# Reading a Helical Minibinder Against a Nucleotidyltransferase Domain

The target is a polymerase beta nucleotidyltransferase domain-containing protein from Gammaproteobacteria.

Target sequence: MIINLDKISPLNHEVISFFEELANNPKVEELIVFGSRACGDYDTYSDVDLAVVAPTFTKAEWVMLYAQAIHDIRTVLKISIVNYVSNPERLKKRIRQNGVVIYES

Starting minibinder, 88 residues: SERLEEKLEAIIDMGVDLLQDIKEGKVSINDPDVKRFVKYVVKMYKEAKGVDSIEGAVALVKSKIAAALKDGDDDMLDDLLDSVAAEQ

Predicted starting complex, target first:
């Protein structure tokens, strides 16, 4: 799989490894970085805002991923993840318009 | 620490809909992902609160889940949490 990090670098290797683990999950269709990093208005300490497009995730799979993202990843950066398909259509559109797709299956 | 406590509350809040679905029978308590999630939350509470025993951590988790759910405590969810303690 190919993950495109050019527009959102630099990132530490724990975050990159997390993205790679997600991209290896066959249920994950896309990863979209949004927020300040996606629009170029960021610094080294800016949050990582990630939308996960995985329409066939169960609620249990999502909650377990969420817990891993906010607890298990050892980084000084705040990582915020959202379940793309659970968001209202208006918010999905904003993520698409302003986000950087870093992975597509 | 205070940050770990905030993370724990966020995780339970994210899981409220799942826990409610289990209560309503829409999701099986035997689902392996459900069991992994509950084990993970109990472990995190044990670490965050410095609780010496898994049973103590389970009691704290039961209290937090009961506070978060629409209808309060639930025997099936309590049984799930107790089963996590027995597997440790």
């Amino acid at each position: 799989m190919i993950i495109n990090l050019d527009k959102i670098s630099p990132l530490n290797h724990e975050v990159i490894s997390f993205f790679e683990e997600l991209a290896n999950n066959p249920k994950v269709e896309e990863l979209i970085v949004f927020g300040s990093r996606a629009c170029g208005d960021y610094d080294t300490y800016s949050d990582v805002d990630l939308a996960v497009v995985a329409p066939t995730f169960t609620k249990a799979e999502w909650v377990m991923l969420y817990a891993q993202a906010i607890h298990d990843i050892r980084t000084v950066l705040k990582i915020s993840i959202v379940n793309y398909v659970s968001n209202p259509e208006r918010l999905k559109k904003r993520i698409r318009q302003n986000g950087v797709v870093i992975y597509e299956s | 620490s205070e940050r770990l406590e905030e993370k724990l509350e966020a995780i339970i809040d994210m899981g409220v809909d799942l826990l409610q679905d289990i209560k309503e029978g829409k999701v099986s308590i035997n689902d392996p992902d459900v069991k992994r999630f509950v084990k993970y939350v109990v472990k995190m509470y044990k670490e965050a609160k410095g609780v010496d025993s898994i049973e103590g951590a389970v009691a704290l988790v039961k209290s937090k889940i009961a506070a978060a759910l629409k209808d309060g405590d639930d025997d099936m969810l309590d049984d799930l949490l107790d089963s996590v303690a027995a597997e440790q």

Every structure and every binding outcome below is computed, not measured at the bench.

## 1. K43L/M44I

The predicted binding outcome for K43L/M44I, with the starting binder as the parent, is a gain. Both positions lie on the binder's second helix. K43 has no steady partner on the target, whereas L43 packs against target H71. M44 touches only H71; I44 reaches A67, I70 and H71, all on target helices. Replacing a charged side chain with a greasy one probably suits this patch, though the two mutations arrive together and cannot be ranked. Elsewhere, binder R3 gains a salt bridge with target D47. Both mutations carry forward into the new parent.

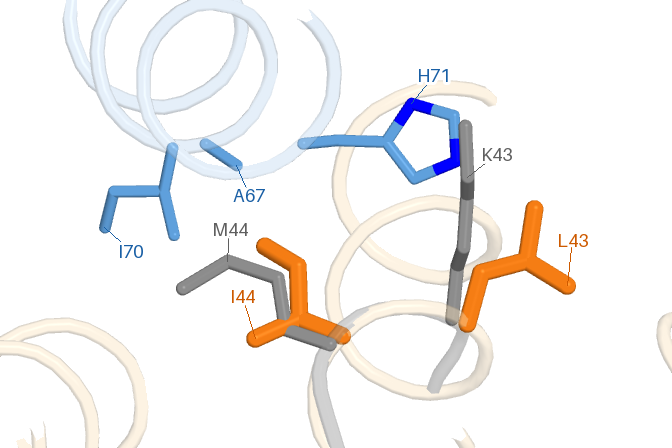
Close-up of K43L and M44I with target residues A67, I70 and H71; the old side chains are gray, the new ones orange and the target's residues blue. Throughout, dashed lines are the polar contacts of just the one model drawn; some don't hold up in repeat predictions, and the text doesn't count them.

## 2. K7D/F37L

Introducing K7D/F37L into the binder is predicted to lower its affinity for the target by a large margin. In the parent, K7 on the first helix forms a salt bridge with target D47, packs on I70, and its side chain hydrogen-bonds to the backbone of I79. D7 gives up the D47 and I79 contacts for a hydrogen bond to Y66 and a salt bridge with K78. On helix 2, L37 keeps V63 and M64 but loses A67. A negative charge is probably a poor replacement near D47, but the smaller side chain at 37 may share the blame. The parent stands.

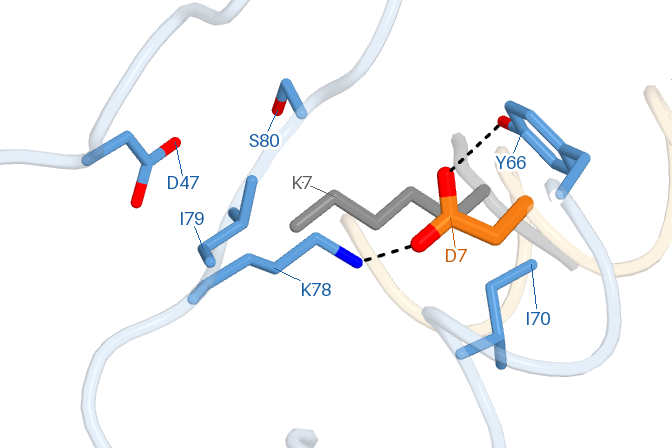
Close-up of K7D with target residues D47, Y66, I70, K78, I79 and S80.

## 3. F37H/E47M

Adding F37H/E47M to the binder should, by prediction, make binding much weaker. Both residues are on helix 2. The parent's F37 packs on target V63, M64 and A67, while E47 packs on R74 and forms a salt bridge with it. The variant's placement on the target is too uncertain to read new contacts from. What can be said is that histidine is more polar than phenylalanine, and methionine cannot pair with R74's charge; either loss could contribute. The parent is unchanged.

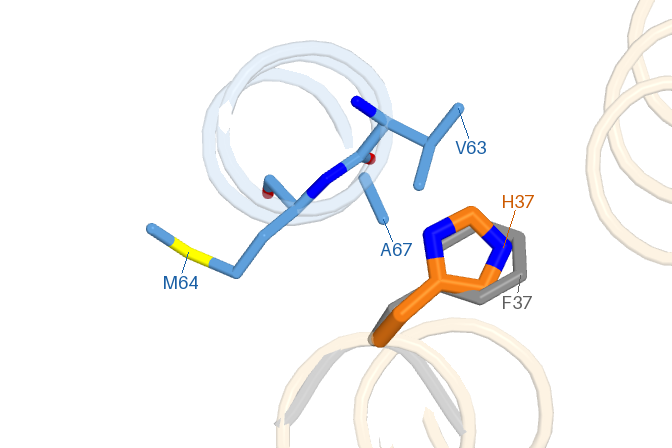
Close-up of F37H, with the variant laid onto the earlier design's pose, and target residues V63, M64 and A67.

## 4. D31Y/E47Q

With D31Y/E47Q, the binder may well bind the target far less avidly, according to the prediction. D31 sits in a loop and only grazes target A60; Y31 finds no steady partner at all. At 47, glutamine drops the packing and salt bridge with R74 and rests on I73 instead. Losing the negative charge opposite R74 is a plausible part of the cost. Contacts also disappear elsewhere, including binder A10 on Y66 and F37 on M64, so the damage cannot be pinned on one mutation. The parent stays.

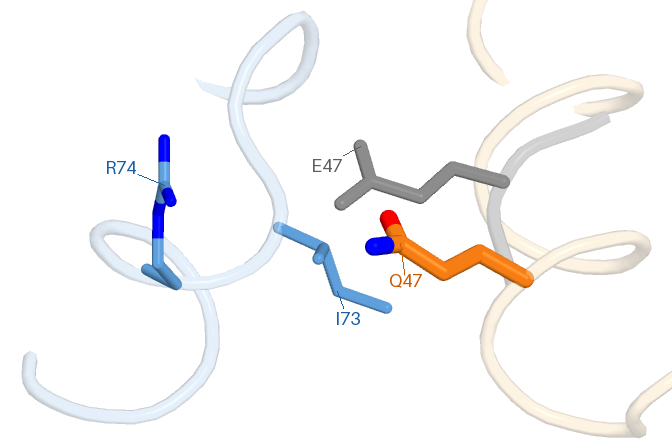
Close-up of E47Q with target residues I73 and R74.

## 5. L18P/L43I

Binding of the target by this binder after L18P/L43I is predicted to deteriorate severely. L18, on helix 1, packs on target K59 and A60; L43, on helix 2, packs on H71. No trustworthy arrangement emerges for the variant, so its new contacts remain unknown. Proline lacks the backbone hydrogen that helices normally use for hydrogen bonding, so L18P may well disturb helix 1. L43I is a much milder change, but it is not tested alone. Neither mutation is kept.

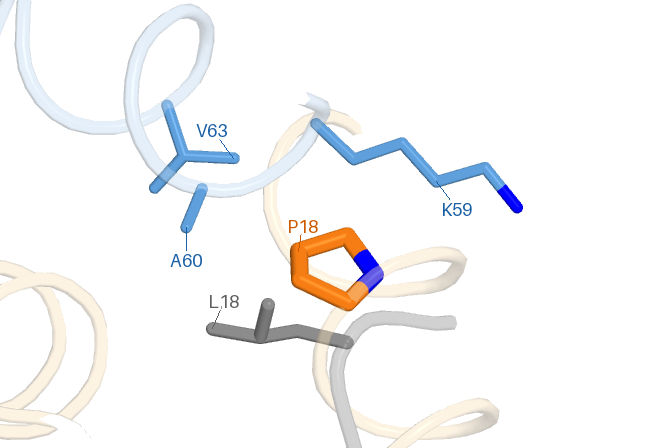
Close-up of L18P with target residues K59, A60 and V63.

## 6. R3Q/M14F

The predicted binding outcome for R3Q/M14F, with the parent as the point of comparison, is a heavy loss. R3, in the binder's opening loop, packs on target D47 and forms a salt bridge with it. M14, on helix 1, packs on V63 and Y66. The variant has no reliable pose to compare. Glutamine is uncharged and cannot replace the salt bridge, which may matter; phenylalanine is bulkier and more rigid than methionine, but whether it fits badly here is not shown. The parent remains as it was.

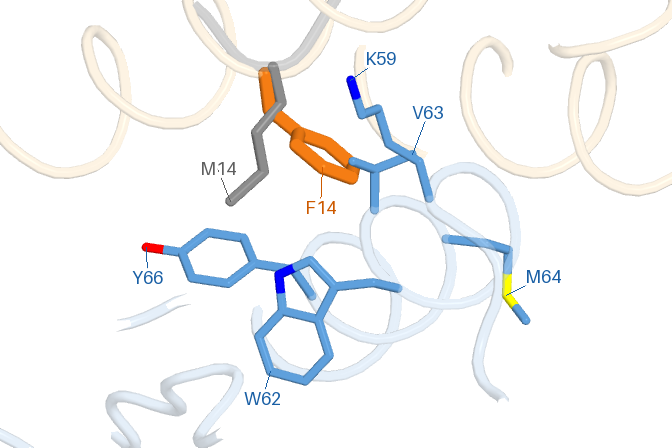
Close-up of M14F, with the variant laid onto the earlier design's pose, and target residues K59, W62, V63, M64 and Y66.

## 7. M14Q/D31F

Introducing M14Q/D31F into the binder is predicted to lower its affinity for the target greatly. M14 contributes greasy contacts to target V63 and Y66, while D31 makes only marginal contact with A60. Again the variant's position is unresolved. A polar glutamine is probably less at home than methionine beside V63, though the new exposed aromatic at 31 might also hurt. The parent is retained.

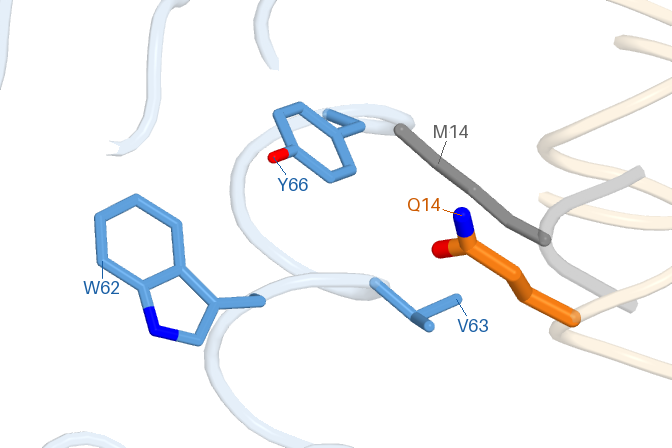
Close-up of M14Q with target residues W62, V63 and Y66.

## 8. I11K/D21F

Adding I11K/D21F to the binder should, by prediction, make binding much weaker. Both residues are on helix 1. K11 still packs on target Y66, as I11 does. F21 touches K59, A60 and V63, a wider spread than D21 has, but it forfeits the salt bridge with K59. The whole pose shifts, and K7 loses I70 while A10 loses Y66. More packing at one position evidently does not guarantee a better prediction; the lost charge pair is one likely reason. The parent holds.

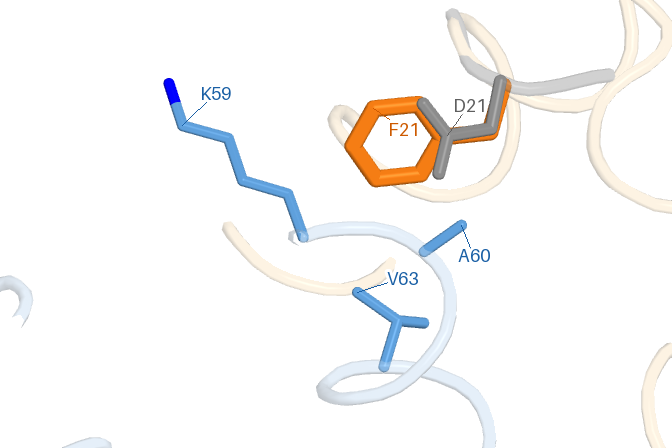
Close-up of D21F, with the old binder laid onto the new pose, and target residues K59, A60 and V63.

## 9. A10R/D33N

With A10R/D33N, the binder may well bind the target more avidly, the prediction suggests. R10 on helix 1 packs on target Y66, just as A10 does. On helix 2, N33 keeps D33's packing on A60, E61 and M64 but removes a negative charge close to the acidic E61. Relief of that repulsion is a reasonable explanation, though A10R may also help. At the binder's start, R3 loses its salt bridge with D47, while S1 now hydrogen-bonds to D47 and E2 to Y66. Both mutations join the parent.

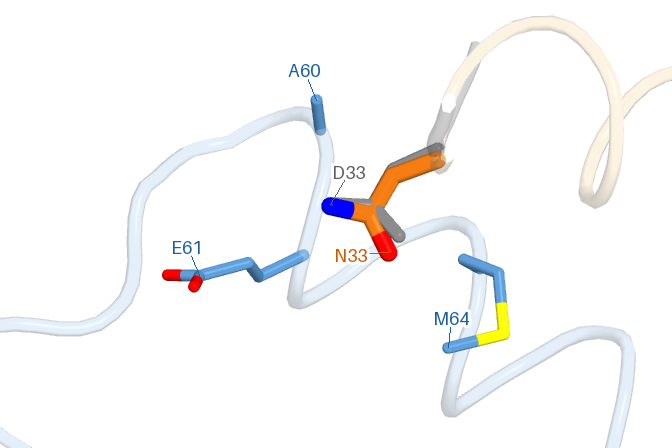
Close-up of D33N with target residues A60, E61 and M64.

## 10. M14A/Y40F

Binding of the target by this binder after M14A/Y40F is predicted to deteriorate sharply. The parent's M14 packs on V63 and Y66, and Y40 on helix 2 packs on A67, Q68 and H71. The variant yields no dependable pose. Alanine is much smaller than methionine, so lost packing at 14 is a likely contributor. Y40F removes only a hydroxyl, and the parent shows no hydrogen bond there, so the contacts do not reveal its share. The parent is unaltered.

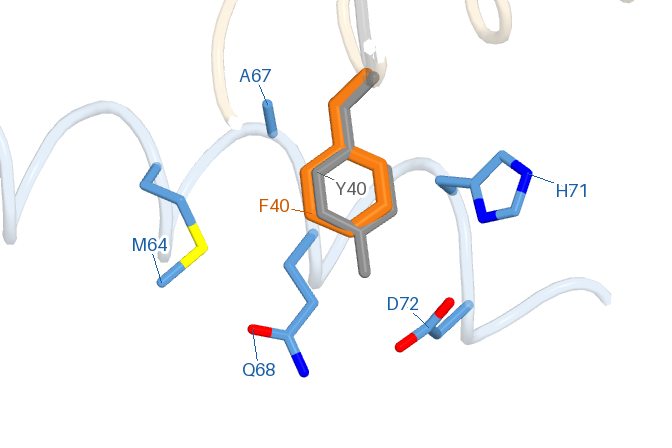
Close-up of Y40F, with the variant laid onto the earlier design's pose, and target residues M64, A67, Q68, H71 and D72.

## 11. I11L/Q20E/R36Q

The predicted binding outcome for I11L/Q20E/R36Q, with the parent as the point of comparison, is a gain. On helix 1, I11 packs only on target Y66, whereas L11 reaches Y66, A67 and I70. Position 20 has no steady target contact before or after. On helix 2, R36 barely meets M64, while the uncharged Q36 packs on it. The broader greasy contact at 11 may drive the result, but the three mutations are not separated. All three enter the parent.

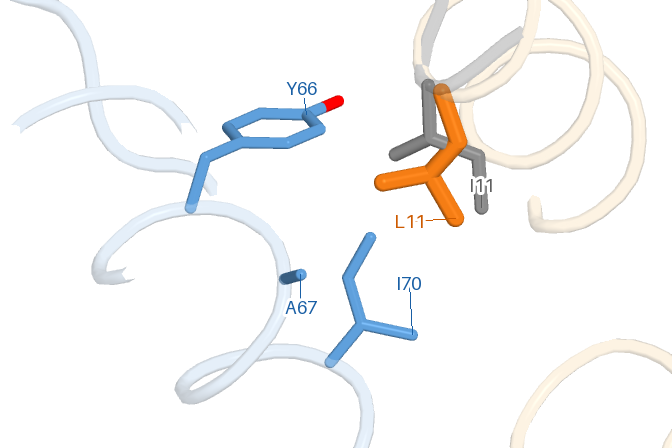
Close-up of I11L with target residues Y66, A67 and I70.

## 12. L11W/N33F/L43Y

Introducing L11W/N33F/L43Y into the binder is predicted to lower its affinity for the target drastically. L11 packs on Y66, A67 and I70, N33 on A60 and E61, and L43 on H71. With three larger aromatics, the variant has no settled pose. Sheer bulk may be the problem, although which position suffers is unknown. The parent carries on.

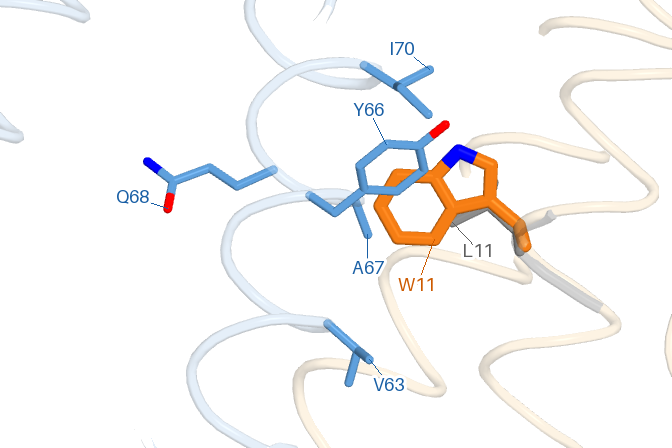
Close-up of L11W, with the variant laid onto the earlier design's pose, and target residues V63, Y66, A67, Q68 and I70.

## 13. Y40S/E47Q

Adding Y40S/E47Q to the binder should, by prediction, make binding much weaker. Y40 packs on target A67, Q68 and H71; the small S40 keeps only A67. E47's salt bridge with R74 shrinks to a faint touch from Q47. Lost aromatic surface and lost charge pairing both fit the result, and the pair does not separate them. The parent is kept.

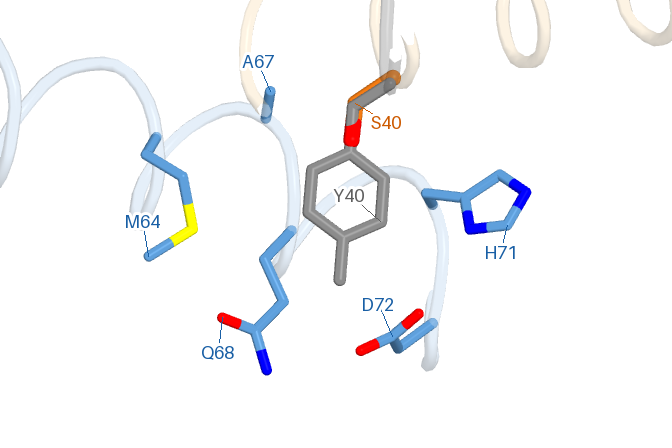
Close-up of Y40S with target residues M64, A67, Q68, H71 and D72.

## 14. K7A/N33D

With K7A/N33D, the binder may well bind the target less avidly, a plain predicted loss. A7 still packs on I70 but loses the side-chain hydrogen bond to I79's backbone. D33 packs on A60, E61 and M64, yet its negative charge again sits near E61. That repulsion could explain part of the loss, as could the shortened side chain at 7. R3 regains its salt bridge with D47, while S1 and E2 lose their hydrogen bonds. The parent keeps K7 and N33.

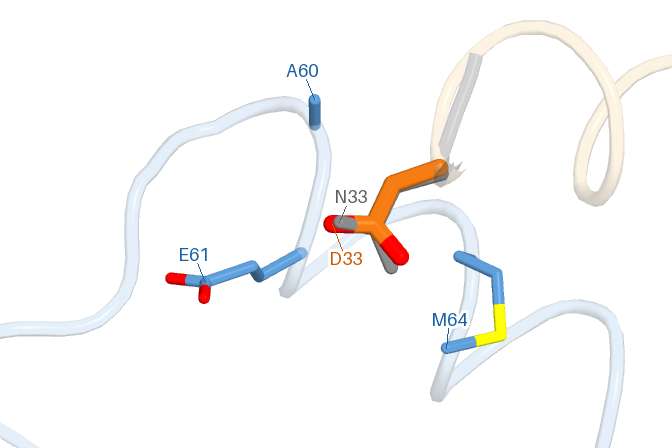
Close-up of N33D with target residues A60, E61 and M64.

## 15. N33L/F37M/Y40K

Binding of the target by this binder after N33L/F37M/Y40K is predicted to deteriorate markedly. L33 packs on A60, E61 and M64, one residue more than N33. M37 keeps only V63, where F37 also covers M64 and A67. K40 touches M64, A67 and H71 but not Q68. The loss of two aromatics from helix 2 is a plausible cause, even with contacts remaining. The parent is not changed.

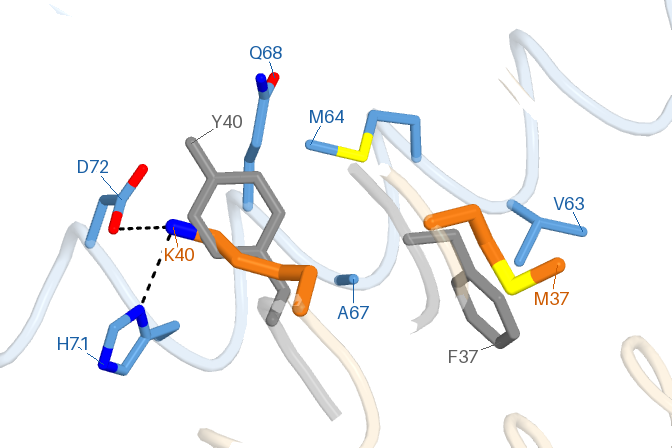
Close-up of F37M and Y40K with target residues V63, M64, A67, Q68, H71 and D72.

## 16. D21P/I44T

The predicted binding outcome for D21P/I44T, with the parent as the point of comparison, is a loss, plain in size. P21 still packs on K59 but cannot form D21's salt bridge. T44 only skims I70 and H71 and misses A67, where I44 packs on all three. Threonine is more polar than isoleucine, which may suit this patch less. The parent survives, and it is the best design overall, predicted to bind far better than the starting binder.

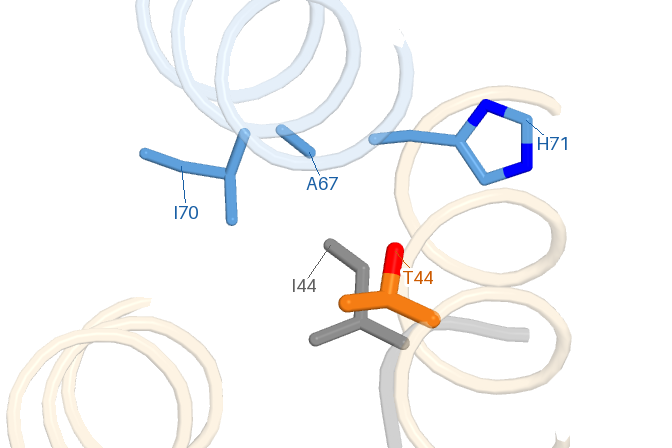
Close-up of I44T with target residues A67, I70 and H71.

Best design: SERLEEKLERLIDMGVDLLEDIKEGKVSINDPNVKQFVKYVVLIYKEAKGVDSIEGAVALVKSKIAAALKDGDDDMLDDLLDSVAAEQ

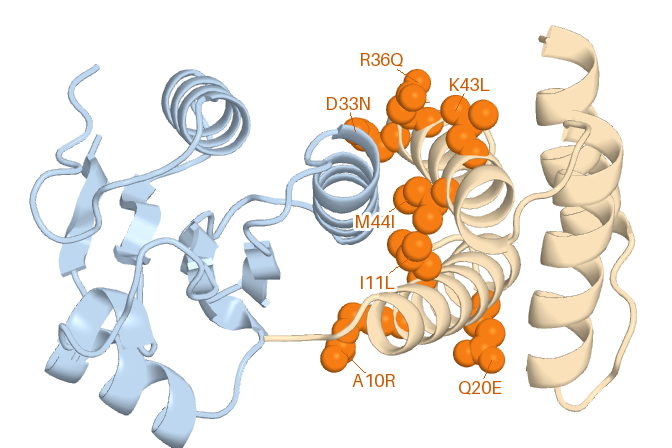
The whole final complex, with the target pale blue, the binder pale orange, and the side chains that differ from the start shown as orange spheres.

## What this target wants from a binder

The predictions favor two binder helices laid against the target's helical surface from K59 to H71. Leucine at 11, methionine at 14, leucine at 18 and 43, and isoleucine at 44 supply greasy contacts. F37 and Y40 add aromatic ones, and every replacement tried at either position falls in a losing variant, always with company. Larger aromatics at 11, 14 and 43 also appear only in losing variants.

Charge should answer charge: D21 faces target K59, and E47 faces R74. K7 is best left as lysine, which reaches the backbone of I79. Near E61, the predictions favor neutral, polar N33 over aspartate, and neither leucine nor phenylalanine there appears in a winning variant. Proline within helix 1 is best avoided.

Because mutations were always combined, these are leanings rather than isolated effects, and whether the design truly binds remains unknown.